The target is a transcriptional regulator with an XRE-family HTH domain, from Pseudomonadota.

Target sequence: MDLRTGFGLALRQVRTQKELTQEDFSNVSSRTYLSTLERGLKSPTIDKVDALADVLDVHPLTLLALAYSRTQGIKLTQLLANVLIEAEPFDG

Starting antibody Fv, numbered sequentially along each chain: VH: QVQLVQSGAEVKKPGASVKVSCKASGYTFTGFLTHWVRQAPGQGLEWMGRIMKNEAGLKYAPRLQDRVTMTRDTSTSTVYMELSSLRSEDTAVYYCARRGPLFKMYWGQGTTVTVSS VL: DVVMTQSPLSLPVTLGQPASISCKSSQSVLESDGTERLNWFQQRPGQSPRRLIYEGSNRASGVPDRFSGSGSGTDFTLKISRVEAEDVGVYYCMQSLHVPHTFGQGTRLEIK

The two are predicted to dock like this:
Amino acid sequence: MDLRTGFGLALRQVRTQKELTQEDFSNVSSRTYLSTLERGLKSPTIDKVDALADVLDVHPLTLLALAYSRTQGIKLTQLLANVLIEAEPFDG
Amino acid sequence: QVQLVQSGAEVKKPGASVKVSCKASGYTFTGFLTHWVRQAPGQGLEWMGRIMKNEAGLKYAPRLQDRVTMTRDTSTSTVYMELSSLRSEDTAVYYCARRGPLFKMYWGQGTTVTVSS
Amino acid sequence: DVVMTQSPLSLPVTLGQPASISCKSSQSVLESDGTERLNWFQQRPGQSPRRLIYEGSNRASGVPDRFSGSGSGTDFTLKISRVEAEDVGVYYCMQSLHVPHTFGQGTRLEIK
């Protein structure tokens, strides 16, 4: 699956498990745009990912990590372990 | 095991305010909704509102929105509901219900509020 | 406000027999993602409510499999395949798509 689809599924998963509706995002996104994102039909900006994650009350990296885990078929724990190793030389 | 413990029964006069607390013991769920629901004697359930960490999770029933305030204190895992300008029809048992992971839902024991002149 | 209408309001049932409770909403409770925002709650005498069913048909954790939910849009049903003594109480449907969230009037289940 592509990244837009993976992000859309991750967004819907977190939203529904927290029992938020699409209308609960009205301060940061229209219901139509949110539905478009969840169906994988558009890519959000970094600022939009941050705003959506705030409504969901998760770190934006949580949302992105779930998206990449789905897209790449990799367990979230393994993905995050790989990211930590890769990021270590750049961590001040 | 998660338990919600609410503050004790209250007797109030019309025009006063009441503030009911709902404290979680065990595991805390700051990222999930807490609802307030009341039940007048012999009556059904009425949803009053809900709260989460962020503003998107905060909604009040429109007929109560001018009199109800919900707040939270994450350091104590406690949610509060304050209802002002009390009337006799506000006499009810007030419940908090907190969401948890895997669609779990936990209920407090209820707080009886009696409004009498 | 979305009105949730339950029927019957009083349901006497013989032990071991099935029971069925209807809930009809004045507006659709189907979210555009296909989720039915419909819950069923049980309130035993003298107790706090507990959730039996979420999203129209999913049993909550610890709820016996004799409870089932079905329906879509505006028409929902809670079924108990074989009523047991501990099933006595009041059953409520509630929609959580529209604000305010609203409950049905309740159905009182009694053993006759």
């Amino acid at each position: 699956m592509d990244l837009r689809t993976g992000f859309g599924l991750a967004l819907r998963q977190v939203r529904t498990q927290k029992e938020l509706t699409q209308e609960d995002f009205s301060n940061v996104s229209s219901r139509t745009y949110l539905s478009t994102l969840e169906r994988g039909l558009k890519s959000p900006t970094i600022d939009k990912v941050d705003a959506l994650a705030d409504v969901l009350d998760v770190h934006p990296l949580t949302l992105l990590a779930l998206a990449y885990s789905r897209t790449q078929g990799i367990k979230l724990t393994q993905l995050l372990a790989n990211v930590l190793i890769e990021a270590e030389p750049f961590d001040g | 095991q998660v338990q919600l413990v609410q503050s004790g029964a209250e007797v109030k006069k019309p025009g006063a305010s009441v503030k009911v607390s709902c404290k979680a013991s065990g595991y805390t769920f700051t990222g999930f909704l807490t609802h307030w629901v009341r039940q007048a004697p012999g009556q059904g359930l009425e949803w009053m509102g809900r709260i989460m960490k962020n503003e998107a999770g905060l909604k009040y029933a429109p007929r109560l929105q001018d009199r109800v305030t919900m707040t939270r204190d994450t350091s104590t895992s406690t949610v509060y509901m304050e209802l002002s300008s009390l009337r006799s029809e506000d006499t009810a048992v007030y419940y908090c219900a907190r969401r948890g992971p895997l669609f779990k839902m936990y209920w407090g024991q209820g707080t009886t509020v009696t409004v009498s002149s | 406000d979305v009105v949730m209408t339950q029927s019957p309001l009083s349901l006497p049932v013989t032990l071991g027999q099935p029971a069925s409770i209807s809930c009809k909403s004045s507006q659709s409770v189907l979210e555009s993602d296909g989720t039915e925002r419909l819950n069923w709650f049980q309130q035993r005498p003298g107790q706090s409510p507990r959730r039996l069913i979420y999203e129209g048909s999913n049993r909550a954790s610890g709820v016996p499999d004799r409870f089932s939910g079905s329906g879509s849009g505006t028409d929902f049903t809670l079924k108990i395949s074989r009523v047991e003594a501990e099933d006595v109480g009041v059953y409520y449907c509630m929609q959580s798509l529209h604000v305010p969230h609203t409950f049905g009037q309740g159905t009182r289940l009694e053993i006759k």

Nothing here was assayed: all structures and effects on binding are a model's predictions.

Heavy F32N scores far below the parent, which is the starting design. Phe32, in CDR-H1, rests against target Lys18, and the smaller, polar Asn may lose this support. The mutant cannot be placed reliably on the target, so its contacts are unknown.

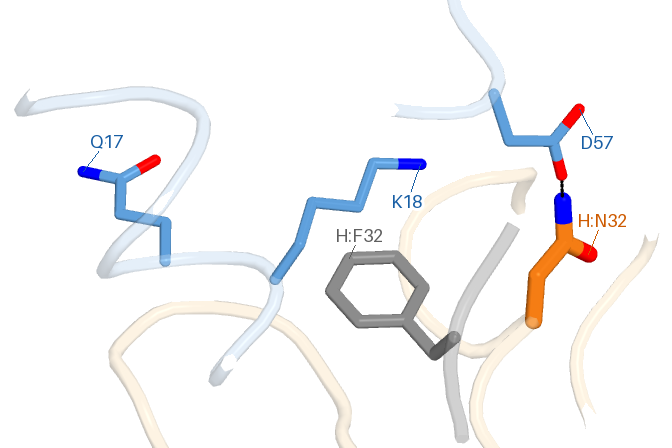
Heavy F32N with target Gln17, Lys18 and Asp57; close-ups show the old side chain in gray, the new in orange and target residues in blue. These views use one predicted model apiece and draw its polar contacts as dashes; the text goes by what most predictions agree on, which may be fewer bonds.

Heavy N54I is computed to be unfavorable. In CDR-H2, Asn54 hydrogen-bonds to the backbone of target Asp54 and Val55. Ile lies against both residues but has no polar group to offer, suggesting that packing does not replace these bonds.

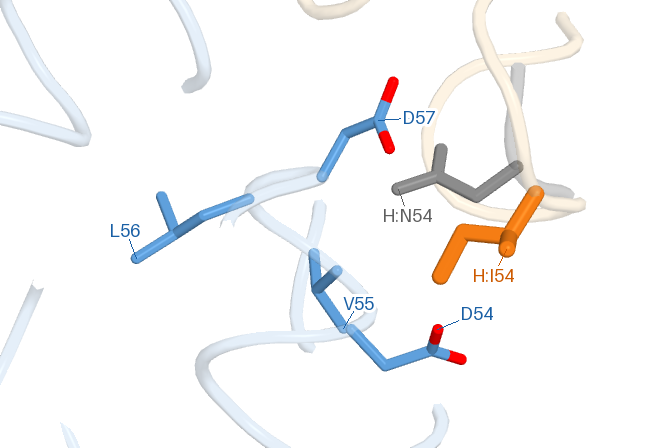
Heavy N54I with target Asp54, Val55, Leu56 and Asp57.

With heavy F32I/K53N and light E31Y, the modelled interface deteriorates. Heavy Ile32 exchanges packing on target Lys18 for a backbone hydrogen bond to target Asp57, and heavy Asn53 loses the Asp57 salt bridge. Light Tyr31 hydrogen-bonds to target Glu23 but gives up the salt bridge to target Arg15. The pose also shifts, and no single mutation can be blamed.

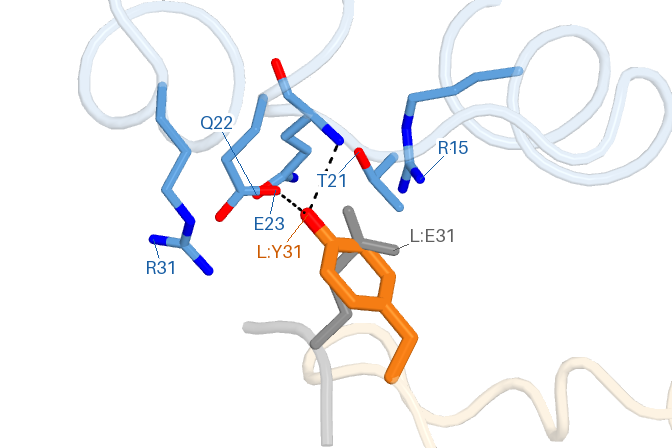
Light E31Y with target Arg15, Thr21, Gln22 and Glu23.

Light R37T, in CDR-L1, scores below the parent. Although close to the like charge of target Arg15, light Arg37 hydrogen-bonds to the target's Leu20 backbone and contacts its Thr21. Thr makes no stable contact, probably because it is too short.

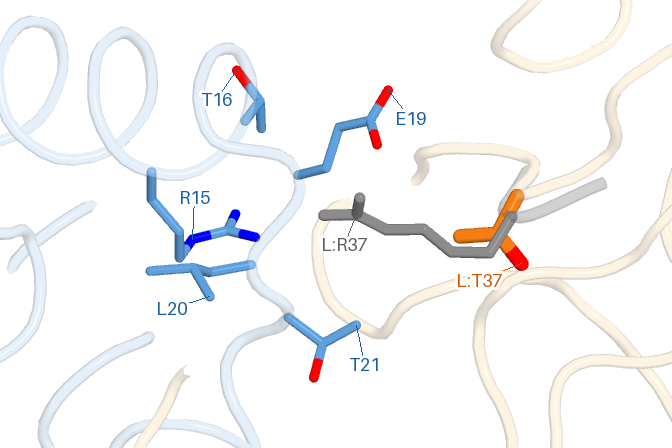
Light R37T with target Arg15, Leu20 and Thr21.

Light E31D leaves the modelled interface about as good as before and is not retained. The shorter CDR-L1 acid keeps its salt bridge to target Arg15 but loses the hydrogen bond to the target's Gln22 backbone. Nearby, light Asp33 loses its salt bridge to target Arg12, apparently at little net cost.

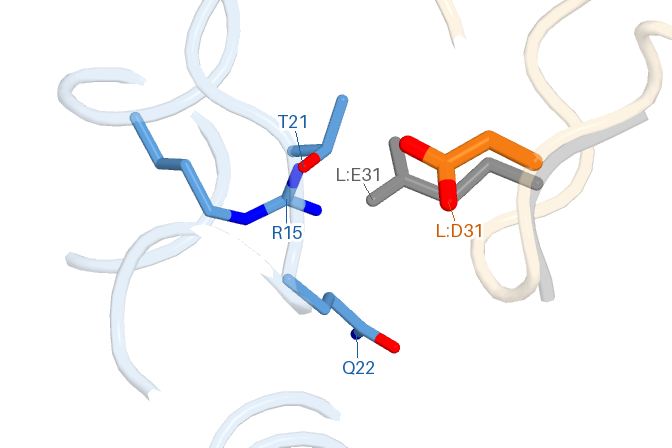
Light E31D with target Arg15, Thr21 and Gln22.

Light R37P is computed to be unfavorable. Pro cannot donate Arg's hydrogen bond to the target's Leu20 backbone and, like Thr, forms no lasting contact.

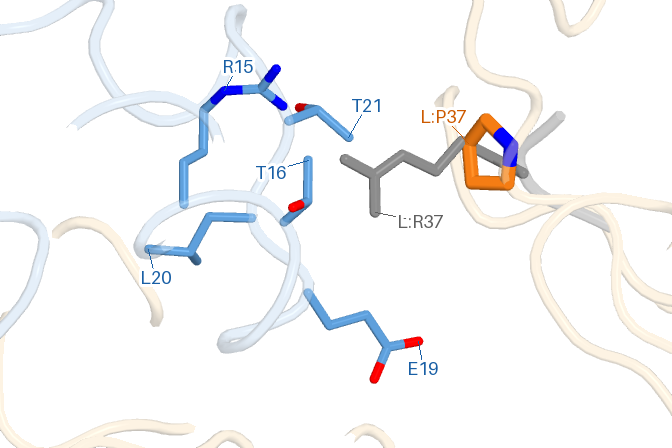
Light R37P with target Arg15, Leu20 and Thr21.

Heavy F32R combined with light E31D/E55K scores far below the parent. No dependable pose emerges to show what replaces the contact of heavy Phe32 with target Lys18, or the marginal one of light Glu55 (CDR-L2) with target Thr16. Since light E31D alone is neutral, the other mutations or their combination are the likelier cause.

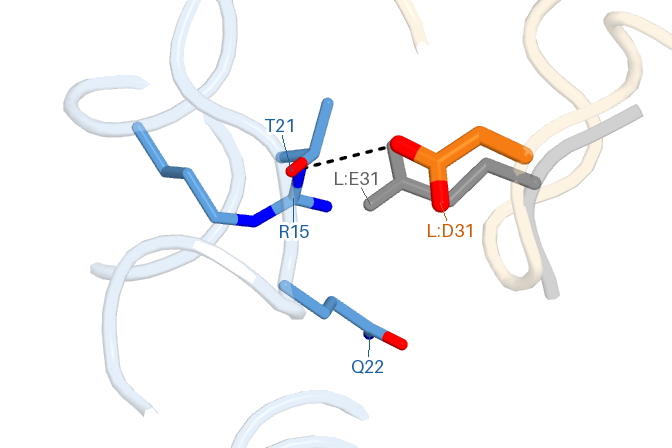
Light E31D in the triple mutant, with target Arg15, Thr21 and Gln22.

The modelled interface deteriorates with light L97I, in CDR-L3. Both isomers touch target Thr21, while light Asp33 loses its contacts with target Arg12. The neutral light E31D mutant shares part of that loss, so the contacts do not clearly explain the result.

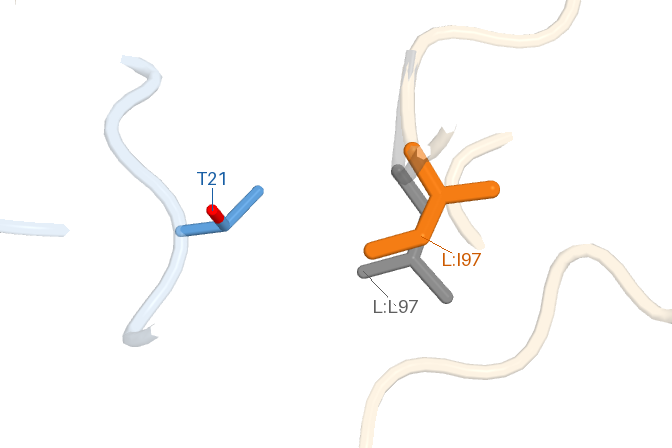
Light L97I with target Thr21.

Heavy A56K scores below the parent. Ala56, in CDR-H2, only grazes target Asp24 and Val55; Lys packs against Val55 without forming a salt bridge. Heavy Asn54 meanwhile trades its bond to the target's Val55 backbone for other contacts, so the long side chain may disturb the loop.

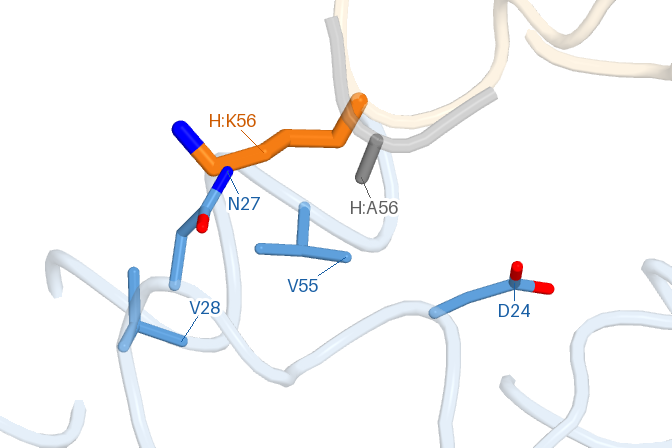
Heavy A56K with target Asp24, Asn27, Val28 and Val55.

Heavy L33V/R50Y/F103W is computed to be strongly unfavorable. In the parent, heavy Leu33 meets target Glu19 and Leu20, heavy Arg50 pairs with target Asp24, and heavy Phe103 covers target Thr16 and Gln17. Tyr cannot keep the salt bridge, but the mutant's pose is too uncertain to assign a cause.

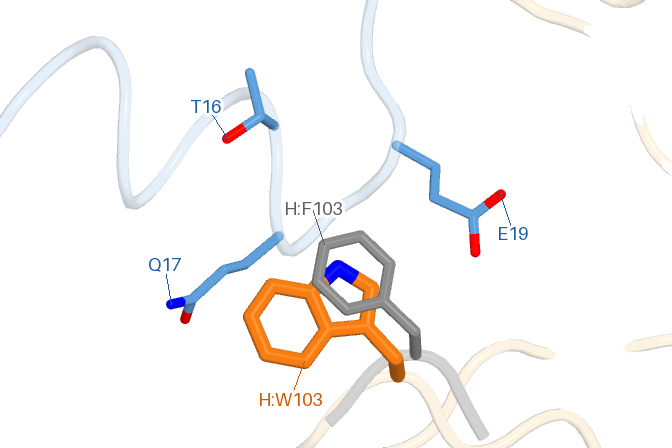
Heavy F103W with target Thr16, Gln17 and Glu19.

With light R37N, the modelled interface deteriorates. Asn can donate hydrogen bonds, yet it makes no persistent target contact. Together with Thr and Pro, this suggests that the position needs Arg's reach to engage the target's Leu20 backbone.

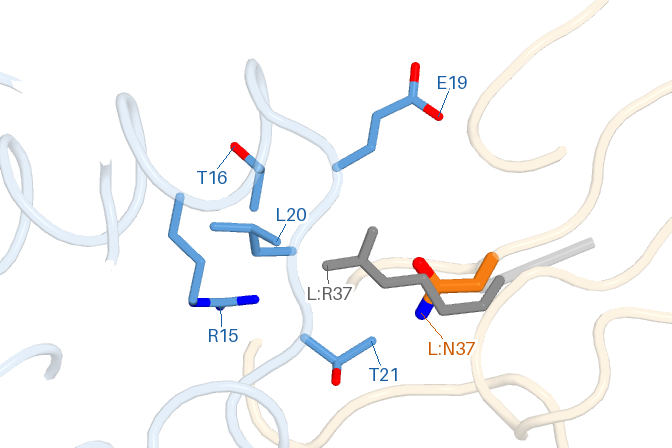
Light R37N with target Arg15, Leu20 and Thr21.

Heavy G57V scores above the parent and replaces it. Gly57, in CDR-H2, has no stable contact, whereas Val packs against target Leu20, which heavy Met52 releases. Heavy Ala56 now meets target Asn27, and heavy Asn54 exchanges its bonds to the target backbone for another hydrogen bond to target Asp54. The new hydrophobic contact plausibly outweighs the losses.

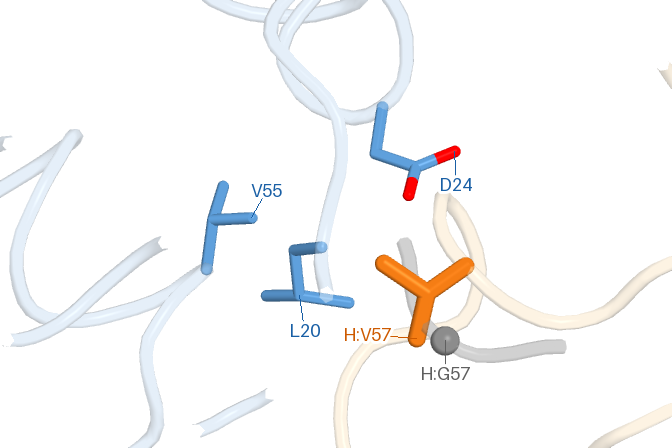
Heavy G57V with target Leu20, Asp24 and Val55.

On this parent, heavy N54S is computed to be favorable and is carried forward. Where Asn bonded to target Asp54, Ser restores a hydrogen bond to the target's Val55 backbone, and heavy Ala56 moves from target Asn27 onto Val55. Given the earlier Ile result, a small hydrogen-bond donor seems to suit this site.

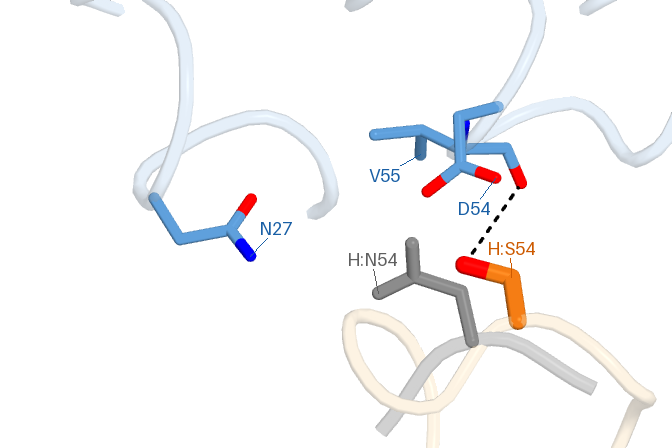
Heavy N54S with target Asn27, Asp54 and Val55.

When heavy G31S/R99T/K104E is added, the modelled interface improves, and this mutant becomes the parent. Ser31, in CDR-H1, keeps the backbone hydrogen bond to target Lys18 and adds a bond to target Asp57. In CDR-H3, Thr99 still touches target Glu19 but loses Arg's salt bridge, Glu104 only brushes Glu19 where Lys had no steady contact, and Pro101 gains a backbone hydrogen bond to target Gln17. The new bonds may offset the lost charge pair, but no mutation's contribution is isolated.

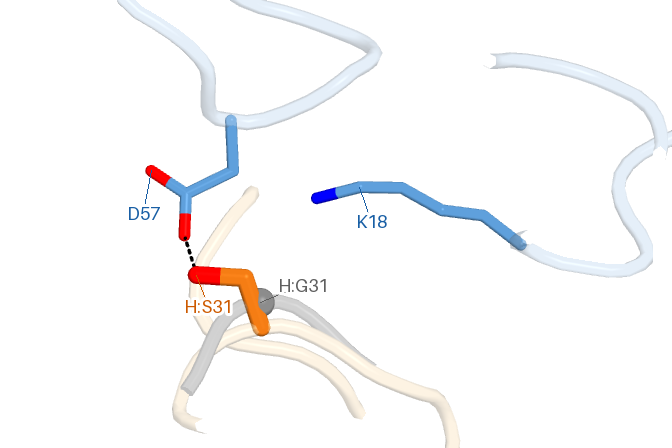
Heavy G31S with target Lys18 and Asp57.

Heavy S31E scores level with the parent and is not kept. The backbone bond to target Lys18 persists, while the hydrogen bond to target Asp57 gives way to packing. New contacts from heavy Met52, Lys53 and Ser54 to target Asp57 may compensate.

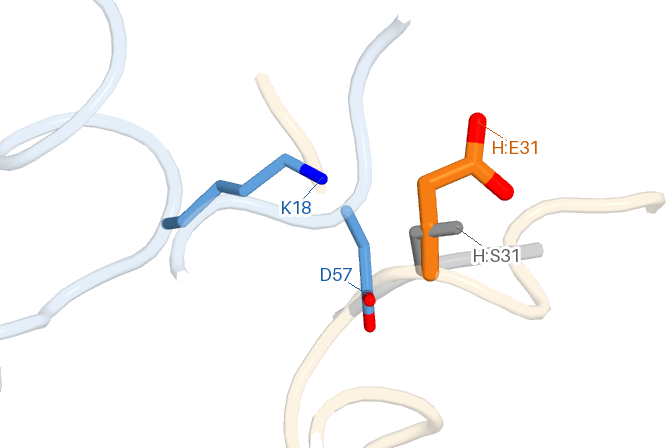
Heavy S31E with target Lys18 and Asp57.

Heavy G100I is computed to be unfavorable. Both residues scarcely reach target Gln17, but heavy Pro101 loses its backbone hydrogen bond there. Gly may allow a CDR-H3 conformation that a branched residue hinders.

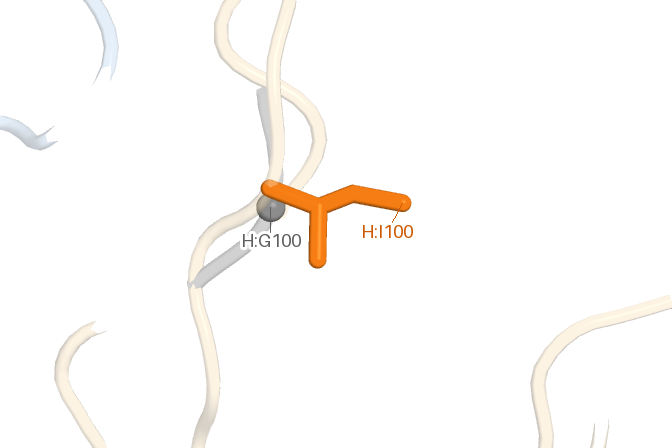
Heavy G100I, with no target residue near enough to draw.

Heavy S31R/V57L/G100Y scores below the parent. Heavy Arg31 forms a salt bridge with target Asp57, heavy Leu57 extends its packing from target Leu20 to Asp24 and Val55, and heavy Tyr100 stays peripheral. However, heavy Ser54 loses its bonds to the backbone of target Asp54 and Val55, and heavy Ala56 leaves Val55. These losses may outweigh the gains, although the mutations cannot be judged separately.

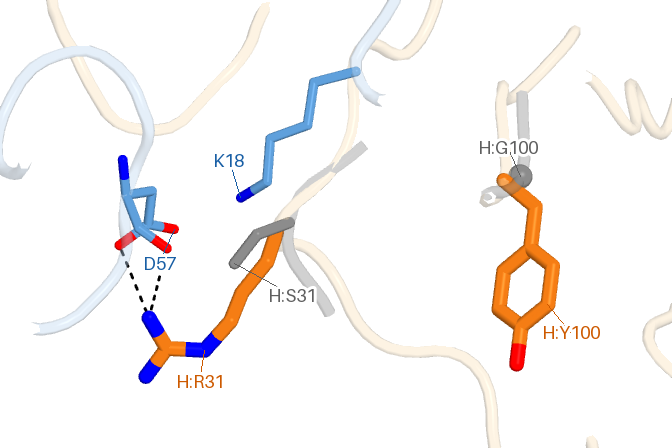
Heavy S31R/G100Y with target Lys18 and Asp57.

The best design carries heavy G31S/N54S/G57V/R99T/K104E with an unchanged light chain. It scores far above the starting design, and its interface is predicted with confidence.

Final Fv: VH: QVQLVQSGAEVKKPGASVKVSCKASGYTFTSFLTHWVRQAPGQGLEWMGRIMKSEAVLKYAPRLQDRVTMTRDTSTSTVYMELSSLRSEDTAVYYCARTGPLFEMYWGQGTTVTVSS VL: DVVMTQSPLSLPVTLGQPASISCKSSQSVLESDGTERLNWFQQRPGQSPRRLIYEGSNRASGVPDRFSGSGSGTDFTLKISRVEAEDVGVYYCMQSLHVPHTFGQGTRLEIK

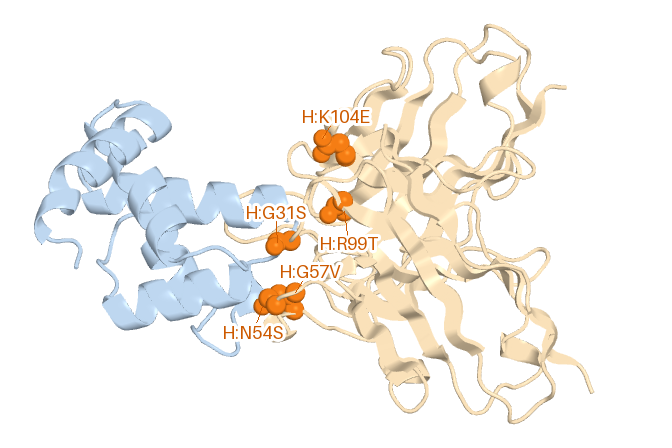
The final complex, with the target in pale blue, the binder in pale orange and side chains that differ from the start as orange spheres.

The predictions favor a binder that surrounds the target's Arg12 to Asp24 stretch with complementary charges and close packing. Acidic light Glu31 and Asp33 meet target Arg15, with Asp33 also reaching target Arg12, while light Arg51 and heavy Arg50 pair with target Glu19 and Asp24, respectively. Hydrophobic heavy Phe32, Leu33, Val57 and Phe103 and light Leu97 cover target Thr16 to Thr21, and the long light Arg37 reaches the target's Leu20 backbone. At the target's Asp54 to Asp57 patch, small hydrogen-bond donors fit well: Ser at heavy 54, and Ser at heavy 31, where Glu is also tolerated.

The predictions disfavor shortening light Arg37, replacing heavy Phe32 with Asn, placing Lys at heavy 56, and introducing Ile at heavy 54, heavy 100 or light 97. Larger side chains that add contacts are not reliably better, so each should be weighed against the hydrogen bonds its neighbors may lose.